# A nanobody against the helix and strands of a YcfA family protein

A phenylalanine on a β-strand marks this site on a bacterial YcfA family protein, with the end of a helix and a short loop close by.

Target: MLQPLTLVVAKTFSGKEVVKILCRDFGFFVVSQKGSHVKLRKIVGRRTLTTVVPLHKELARGTIFGILELAEISEEDFKKFR

Starting nanobody: EVQLVESGGGLVQAGESLRLSCAASGSTSGIESMGWYRQPPGKQREGVAAIYSSDEAVYAESVKGRFAISKANAKNTVYLQMNSLRPEDTAVYYCKVFRRSVSYWGQGTQVTVSS

A model of the two together, with the target as the first chain:
């Protein structure tokens, strides 16, 4: 099986950028930081969404997907913001 | 456009309380959350508390149990009750409204807590 081609330079984010976008554009709120990991929370209706962002200079794409999955944000919507 | 006006800041002694208010005006339908951020001297702006349309609130760990956020929907106003203030709570406090995926900010009110 062929591995999908990924344009890493054009599609990767730092942890700080992800935290900024989640708070600024998606309404998340930083509730704590433990070491290099930032916990964010948002309430939608009666549900609480929680995600954790490592503050690395460059996040692996799989890490970004996991963060966004817990945040219930599509990659397409997320990438509209920088 | 949403306009935000903060009030209630001032100078207090450690252990005392203050209550901040923030009134939103203009295009206020569709507000998803209202909250407070602060910028301590020489530091980046950090979140303090937010209250959502469900009336549920989130707090930064550093203020949990000391600060309480509430809102008056009829006035589009959010309040921050700050109890047991400490010198490290000294900051410019900013109101924030999140509406239709856009963040709106007030101009800030200074809170200074002396030891």
């Amino acid at each position: 099986m062929l591995q999908p081609l990924t344009l890493v330079v054009a599609k990767t984010f730092s942890g700080k950028e992800v935290v900024k976008i989640l708070c600024r554009d998606f309404g998340f709120f930083v509730v704590s930081q433990k070491g290099s990991h930032v916990k964010l929370r948002k309430i939608v209706g009666r549900r609480t969404l929680t995600t954790v962002v490592p503050l690395h200079k460059e996040l692996a794409r799989g890490t970004i997907f996991g963060i966004l999955e817990l945040a219930e944000i599509s990659e397409e919507d997320f990438k509209k913001f920088r | 456009e949403v306009q935000l006006v903060e009030s209630g800041g001032g100078l207090v002694q450690a252990g005392e309380s203050l209550r901040l208010s923030c009134a939103a005006s203009g295009s206020t339908s569709g507000i998803e959350s209202m909250g407070w951020y602060r910028q301590p001297p020489g530091k980046q702006r950090e979140g303090v508390a937010a209250i959502y349309s469900s009336d549920e609130a989130v707090y930064a760990e550093s203020v949990k149990g000391r600060f309480a956020i509430s809102k008056a929907n009829a006035k589009n106003t959010v309040y921050l009750q700050m109890n047991s203030l400490r010198p490290e709570d000294t900051a410019v406090y900013y109101c924030k409204v999140f509406r239709r995926s856009v963040s709106y900010w007030g101009q800030g009110t200074q809170v200074t807590v002396s030891s």

Nothing was measured at the bench; all structures and effects on binding were computed. Numbering is sequential along each chain, rather than by an antibody scheme.

The nanobody initially met that target residue, Phe29, with Tyr37, Ala50 and Val58, while its Glu61 formed a backbone-to-backbone hydrogen bond with target Val31. Each candidate carried two nanobody mutations and was compared with the parent sequence, the best design so far.

## The Phe29 patch and the helix end

The first candidate combined A50V in CDR2 with F98Y in CDR3. Ala50 had rested on target Phe29, and Phe98 on Asp25, Phe26 and Gly27. The predicted interface was worse than the parent's, and no reliable binding mode emerged. Either added methyl groups or a hydroxyl may have crowded a close fit.

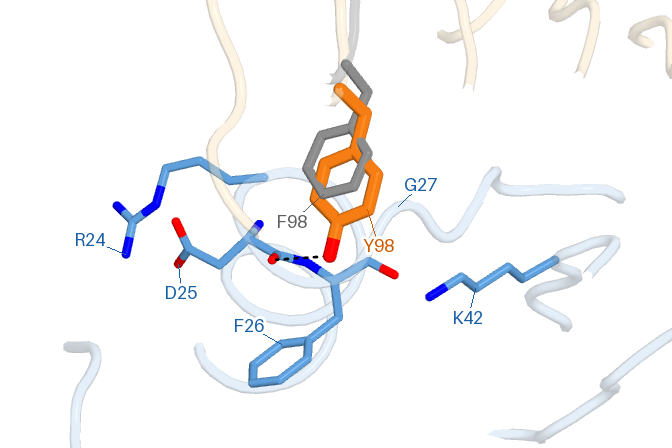
F98Y near target Asp25, Phe26 and Gly27, with the old side chain gray, the new one orange and target residues blue. The close-ups each come from a single predicted structure, whose polar contacts are dashed; the discussion ignores those that don't recur across predictions.

Next came S33M in CDR1 and S103D in CDR3. Ser33 had no steady contact, while Ser103 hydrogen-bonded to the backbone of target Arg24. Predicted binding improved, and this became the parent sequence. Met33 grazed Gly27, and Asp103 only brushed Cys23 and Arg24. The nanobody's Ser101 gained a hydrogen bond to the Asp25 backbone, while Lys96 lost one to Cys23. This exchange did not clearly explain the gain.

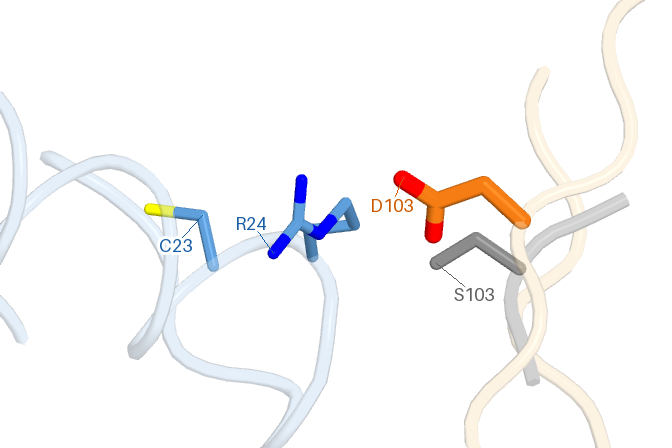
S103D beside target Cys23 and Arg24.

## CDR2 along the strands

Y52T and E56K changed two residues that lay against target Ile43; Tyr52 also touched Lys42 and hydrogen-bonded to the Gly27 backbone. The pair probably left the nanobody binding far less tightly, with no dependable placement. Threonine lacks tyrosine's reach, and lysine may have been unwelcome near this basic stretch of the target.

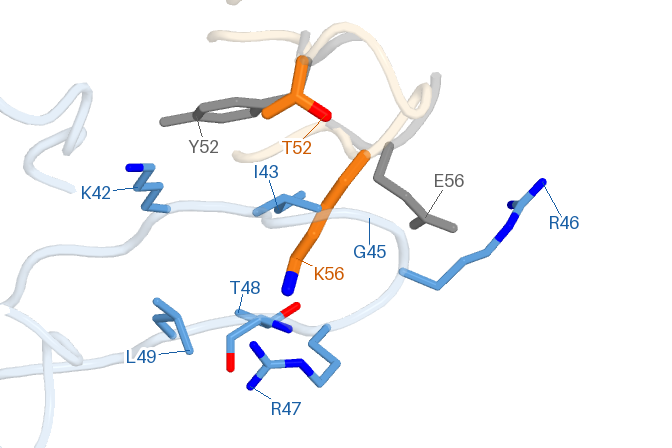
Y52T and E56K overlaid on the earlier pose, near target Lys42, Ile43 and Arg47.

A50E and Y52V altered the contact with target Phe29 and the bridge from Gly27 to Ile43. The modeled complex was greatly destabilized, and its geometry became uncertain. Plausibly, glutamate put a charge into a nonpolar patch, while valine supplied neither ring nor hydroxyl.

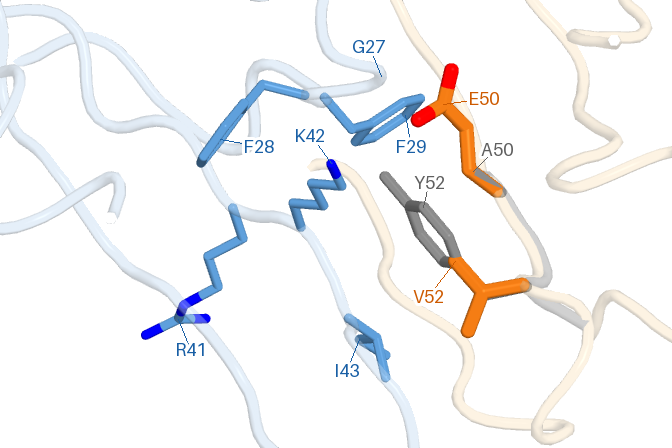
A50E and Y52V overlaid on the earlier pose, near target Gly27, Phe29 and Ile43.

S54G and Y59F each removed a hydroxyl. Ser54 had hydrogen-bonded to the backbone of target Gly45, and Tyr59 had skimmed Phe29 and Val31. This candidate was probably a weaker binder than the parent. Phe59 kept those slight contacts, but Gly54 made no steady ones. Although Lys96 regained its bond to Cys23 and Asp103 settled against Arg24, the missing Gly45 bond may have mattered more.

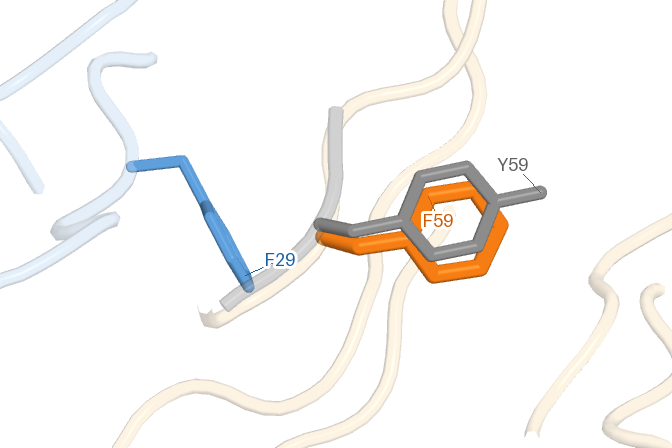
Y59F beside target Phe29.

## Spanning the strands and the helix

A50W and D103F put aromatic rings where alanine had met target Phe29 and aspartate had brushed Cys23 and Arg24. The candidate likely ranked far below the parent as a binder, and could not be placed with confidence. Tryptophan probably needed more room than alanine's niche offered, though Phe103 could have contributed.

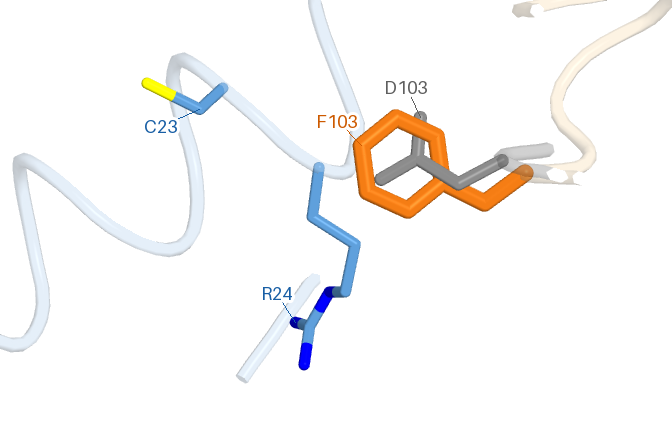
D103F overlaid on the earlier pose, beside target Cys23 and Arg24.

Y52W and D103I replaced the tyrosine bonded to target Gly27 and the aspartate at the helix end. The predicted interface was much poorer, with no convincing arrangement of the chains. An indole cannot present a donor where tyrosine does, and isoleucine offers backbone groups no polar partner; either could have hurt.

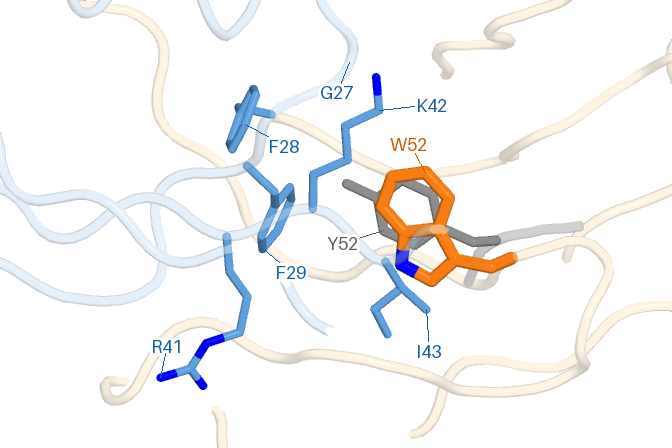
Y52W near target Gly27, Lys42 and Ile43.

Y52K with F98Y changed both rings that met target Gly27. Computed binding weakened sharply, and the docking was unresolved. Lysine would have traded a flat surface for a positive charge near target Lys42, although Tyr98 was again a possible cause.

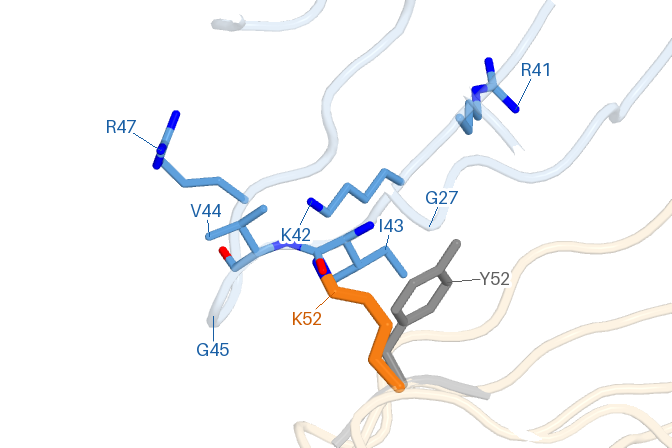
Y52K overlaid on the earlier pose, near target Gly27, Arg41 and Lys42.

D55G in CDR2 came with the reversion D103S. Asp55 had no steady contact, and Asp103 still lay lightly against target Cys23 and Arg24. The pair probably made binding much tighter, and both were carried forward. Ser103 recovered its bond to the Arg24 backbone and Lys96 its bond to Cys23, while Ser101 let go of Asp25. A neutral donor may suit the carbonyls at a helix end better than a carboxylate does. Gly55 made no steady contact, but might have eased the CDR2 turn.

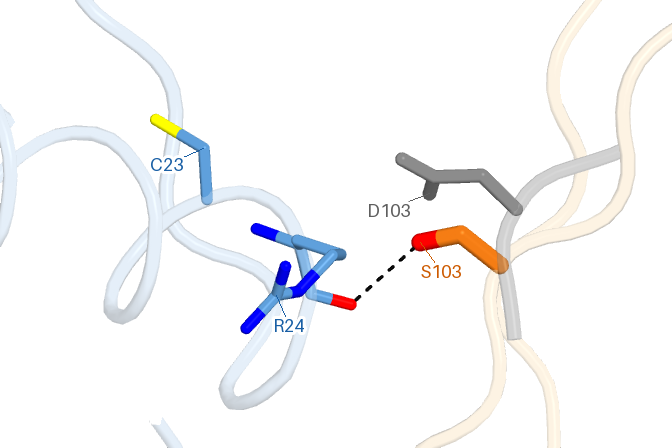
D103S beside target Cys23 and Arg24.

Y52F and V58F involved the tyrosine bonded to target Gly27 and the valine lying against Phe29 and Ile43. In the model, the complex was strongly destabilized and lacked a trustworthy pose. Phenylalanine at 52 kept the ring without the hydrogen-bonding hydroxyl, but extra bulk at 58 was an equally plausible cause.

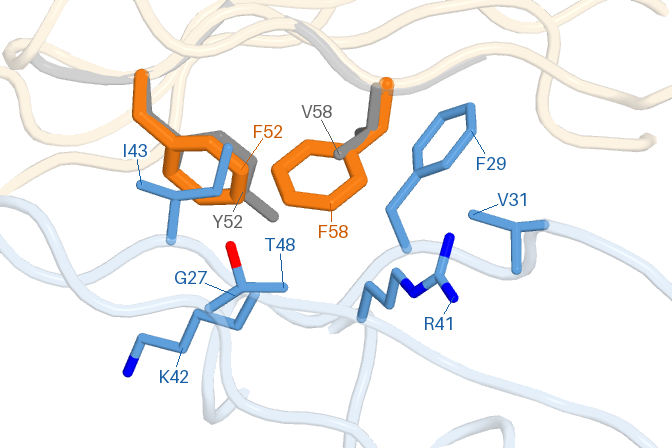
Y52F and V58F overlaid on the earlier pose, near target Gly27, Phe29 and Ile43.

## CDR3 at the helix end

F98R and S103Y replaced the ring over target Asp25 to Gly27 and the serine bonded to Arg24. This was probably a far weaker binder, and its position remained doubtful. Arginine may have covered that surface poorly despite the nearby acid, and tyrosine may have been too long to reproduce serine's bond.

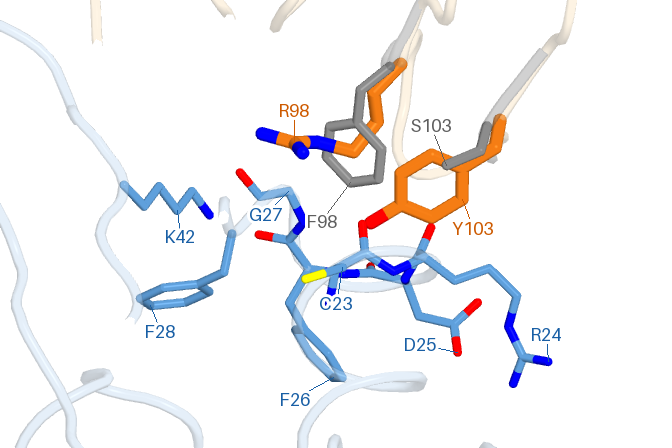
F98R and S103Y overlaid on the earlier pose, near target Arg24, Asp25 and Phe26.

E56G and S103N changed the glutamate resting on target Ile43 and that same serine. The candidate likely ranked above the parent as a binder, and replaced it. Asn103 kept the Arg24 backbone bond, though Lys96 lost its bond to Cys23. Gly56 scarcely reached Ile43, but Ser54 now also nestled against Gly45, suggesting that a more pliable CDR2 sat closer. Neither mutation could be credited alone.

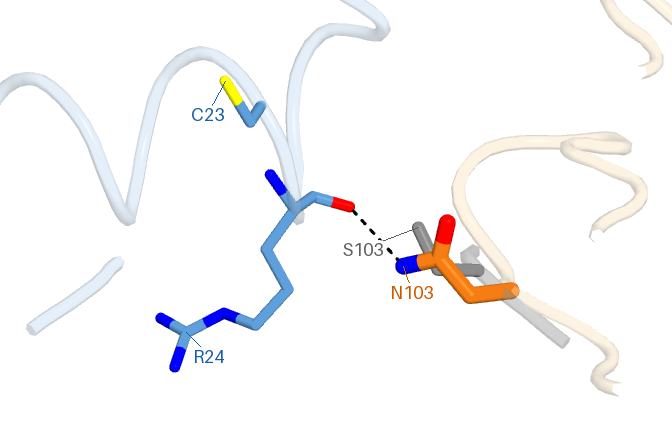
S103N beside target Cys23 and Arg24.

S101Y and N103D followed. Ser101 had only grazed target Asp25, whereas Asn103 held the Arg24 bond. The predicted interface was far worse. The nanobody shifted, with Tyr101 against Val19 and Asp103 merely brushing Cys23 and Arg24. Since aspartate had been tolerated earlier, the new ring may have driven the shift, compounding the lost bond.

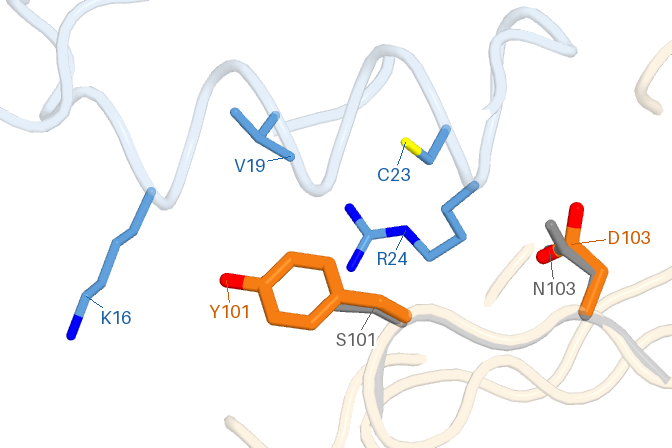
S101Y and N103D near target Val19, Cys23 and Arg24, with the old nanobody overlaid on the new pose.

## The CDR1 and CDR2 margins

M33T and A57T altered light contacts with target Gly27 and Ile43, respectively. Predicted binding fell steeply. Thr57 still skimmed Ile43, but Thr33 had no steady contact. The nanobody's Phe98 lost its contact with Phe26, and its Lys64 came close to the like-charged target Arg41. Methionine may have supported the neighboring interface, though Thr57 could also have disturbed it.

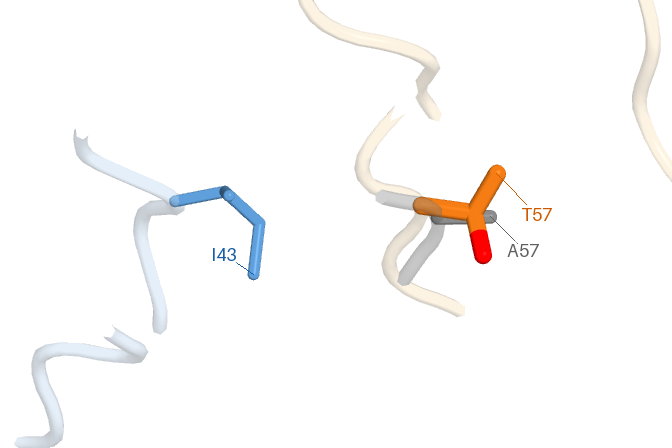
A57T beside target Ile43.

Y52H and Y59N replaced two tyrosines, one bonded to target Gly27 and the other just reaching Phe29 and Val31. The nanobody probably bound far less tightly, and no credible pose was found. Histidine may have been too short to span Gly27 and Ile43, and asparagine removed a further ring.

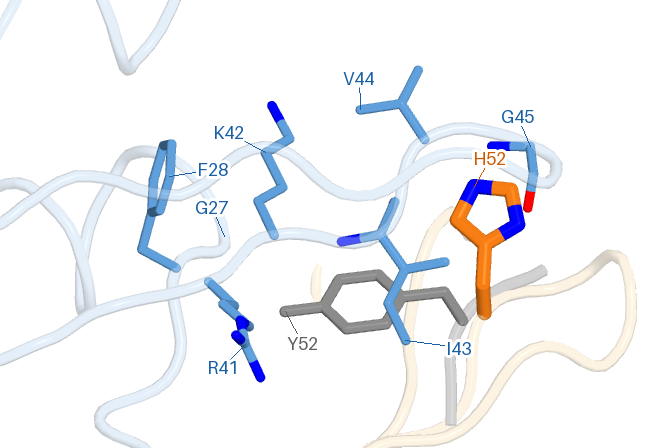
Y52H near target Gly27, Lys42 and Ile43.

G56S and V58L enlarged the glycine grazing target Ile43 and the valine against Phe29 and Ile43. The modeled complex was much less stable. Ser56 pressed on Ile43 and Leu58 additionally reached Arg41, but Ser54 lost both its bond and its packing with Gly45. The added bulk may have levered CDR2 away.

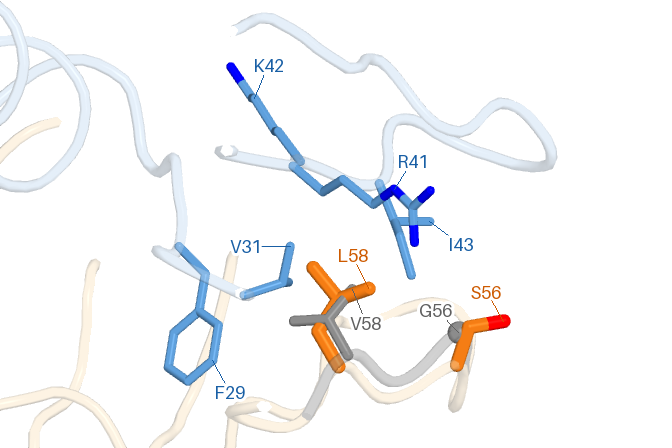
G56S and V58L near target Phe29, Arg41 and Ile43.

## What the site asks of a binder

The best design carried S33M, D55G, E56G and S103N. It had a confidently modeled interface and was predicted to bind far better than the starting nanobody.

Final nanobody: EVQLVESGGGLVQAGESLRLSCAASGSTSGIEMMGWYRQPPGKQREGVAAIYSSGGAVYAESVKGRFAISKANAKNTVYLQMNSLRPEDTAVYYCKVFRRSVNYWGQGTQVTVSS

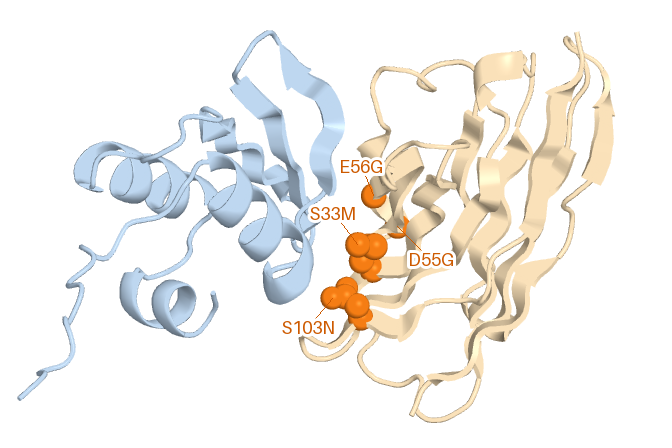
The final complex, with the target pale blue, the nanobody pale orange and side chains changed from the start as orange spheres.

Because mutations came in pairs, individual preferences remain inferences. The predictions favor covering target Phe29 with Tyr37 and compact, nonpolar Ala50 and Val58, alongside the backbone bond from Glu61 to target Val31. They favor tyrosine at 52, bonding to Gly27 while lying against Lys42 and Ile43, and phenylalanine at 98, over Asp25 to Gly27; every candidate that replaced either ring lost a reliable pose.

At the edges, they favor small, neutral hydrogen-bonding groups facing the target backbone: Ser54 at Gly45, and asparagine or serine at 103 by Arg24. Methionine at 33 and glycines at 55 and 56 accompanied the gains. They argue against charge or bulk at 50, larger residues at 58, and bulky side chains at 101 or 103, even where these add contacts.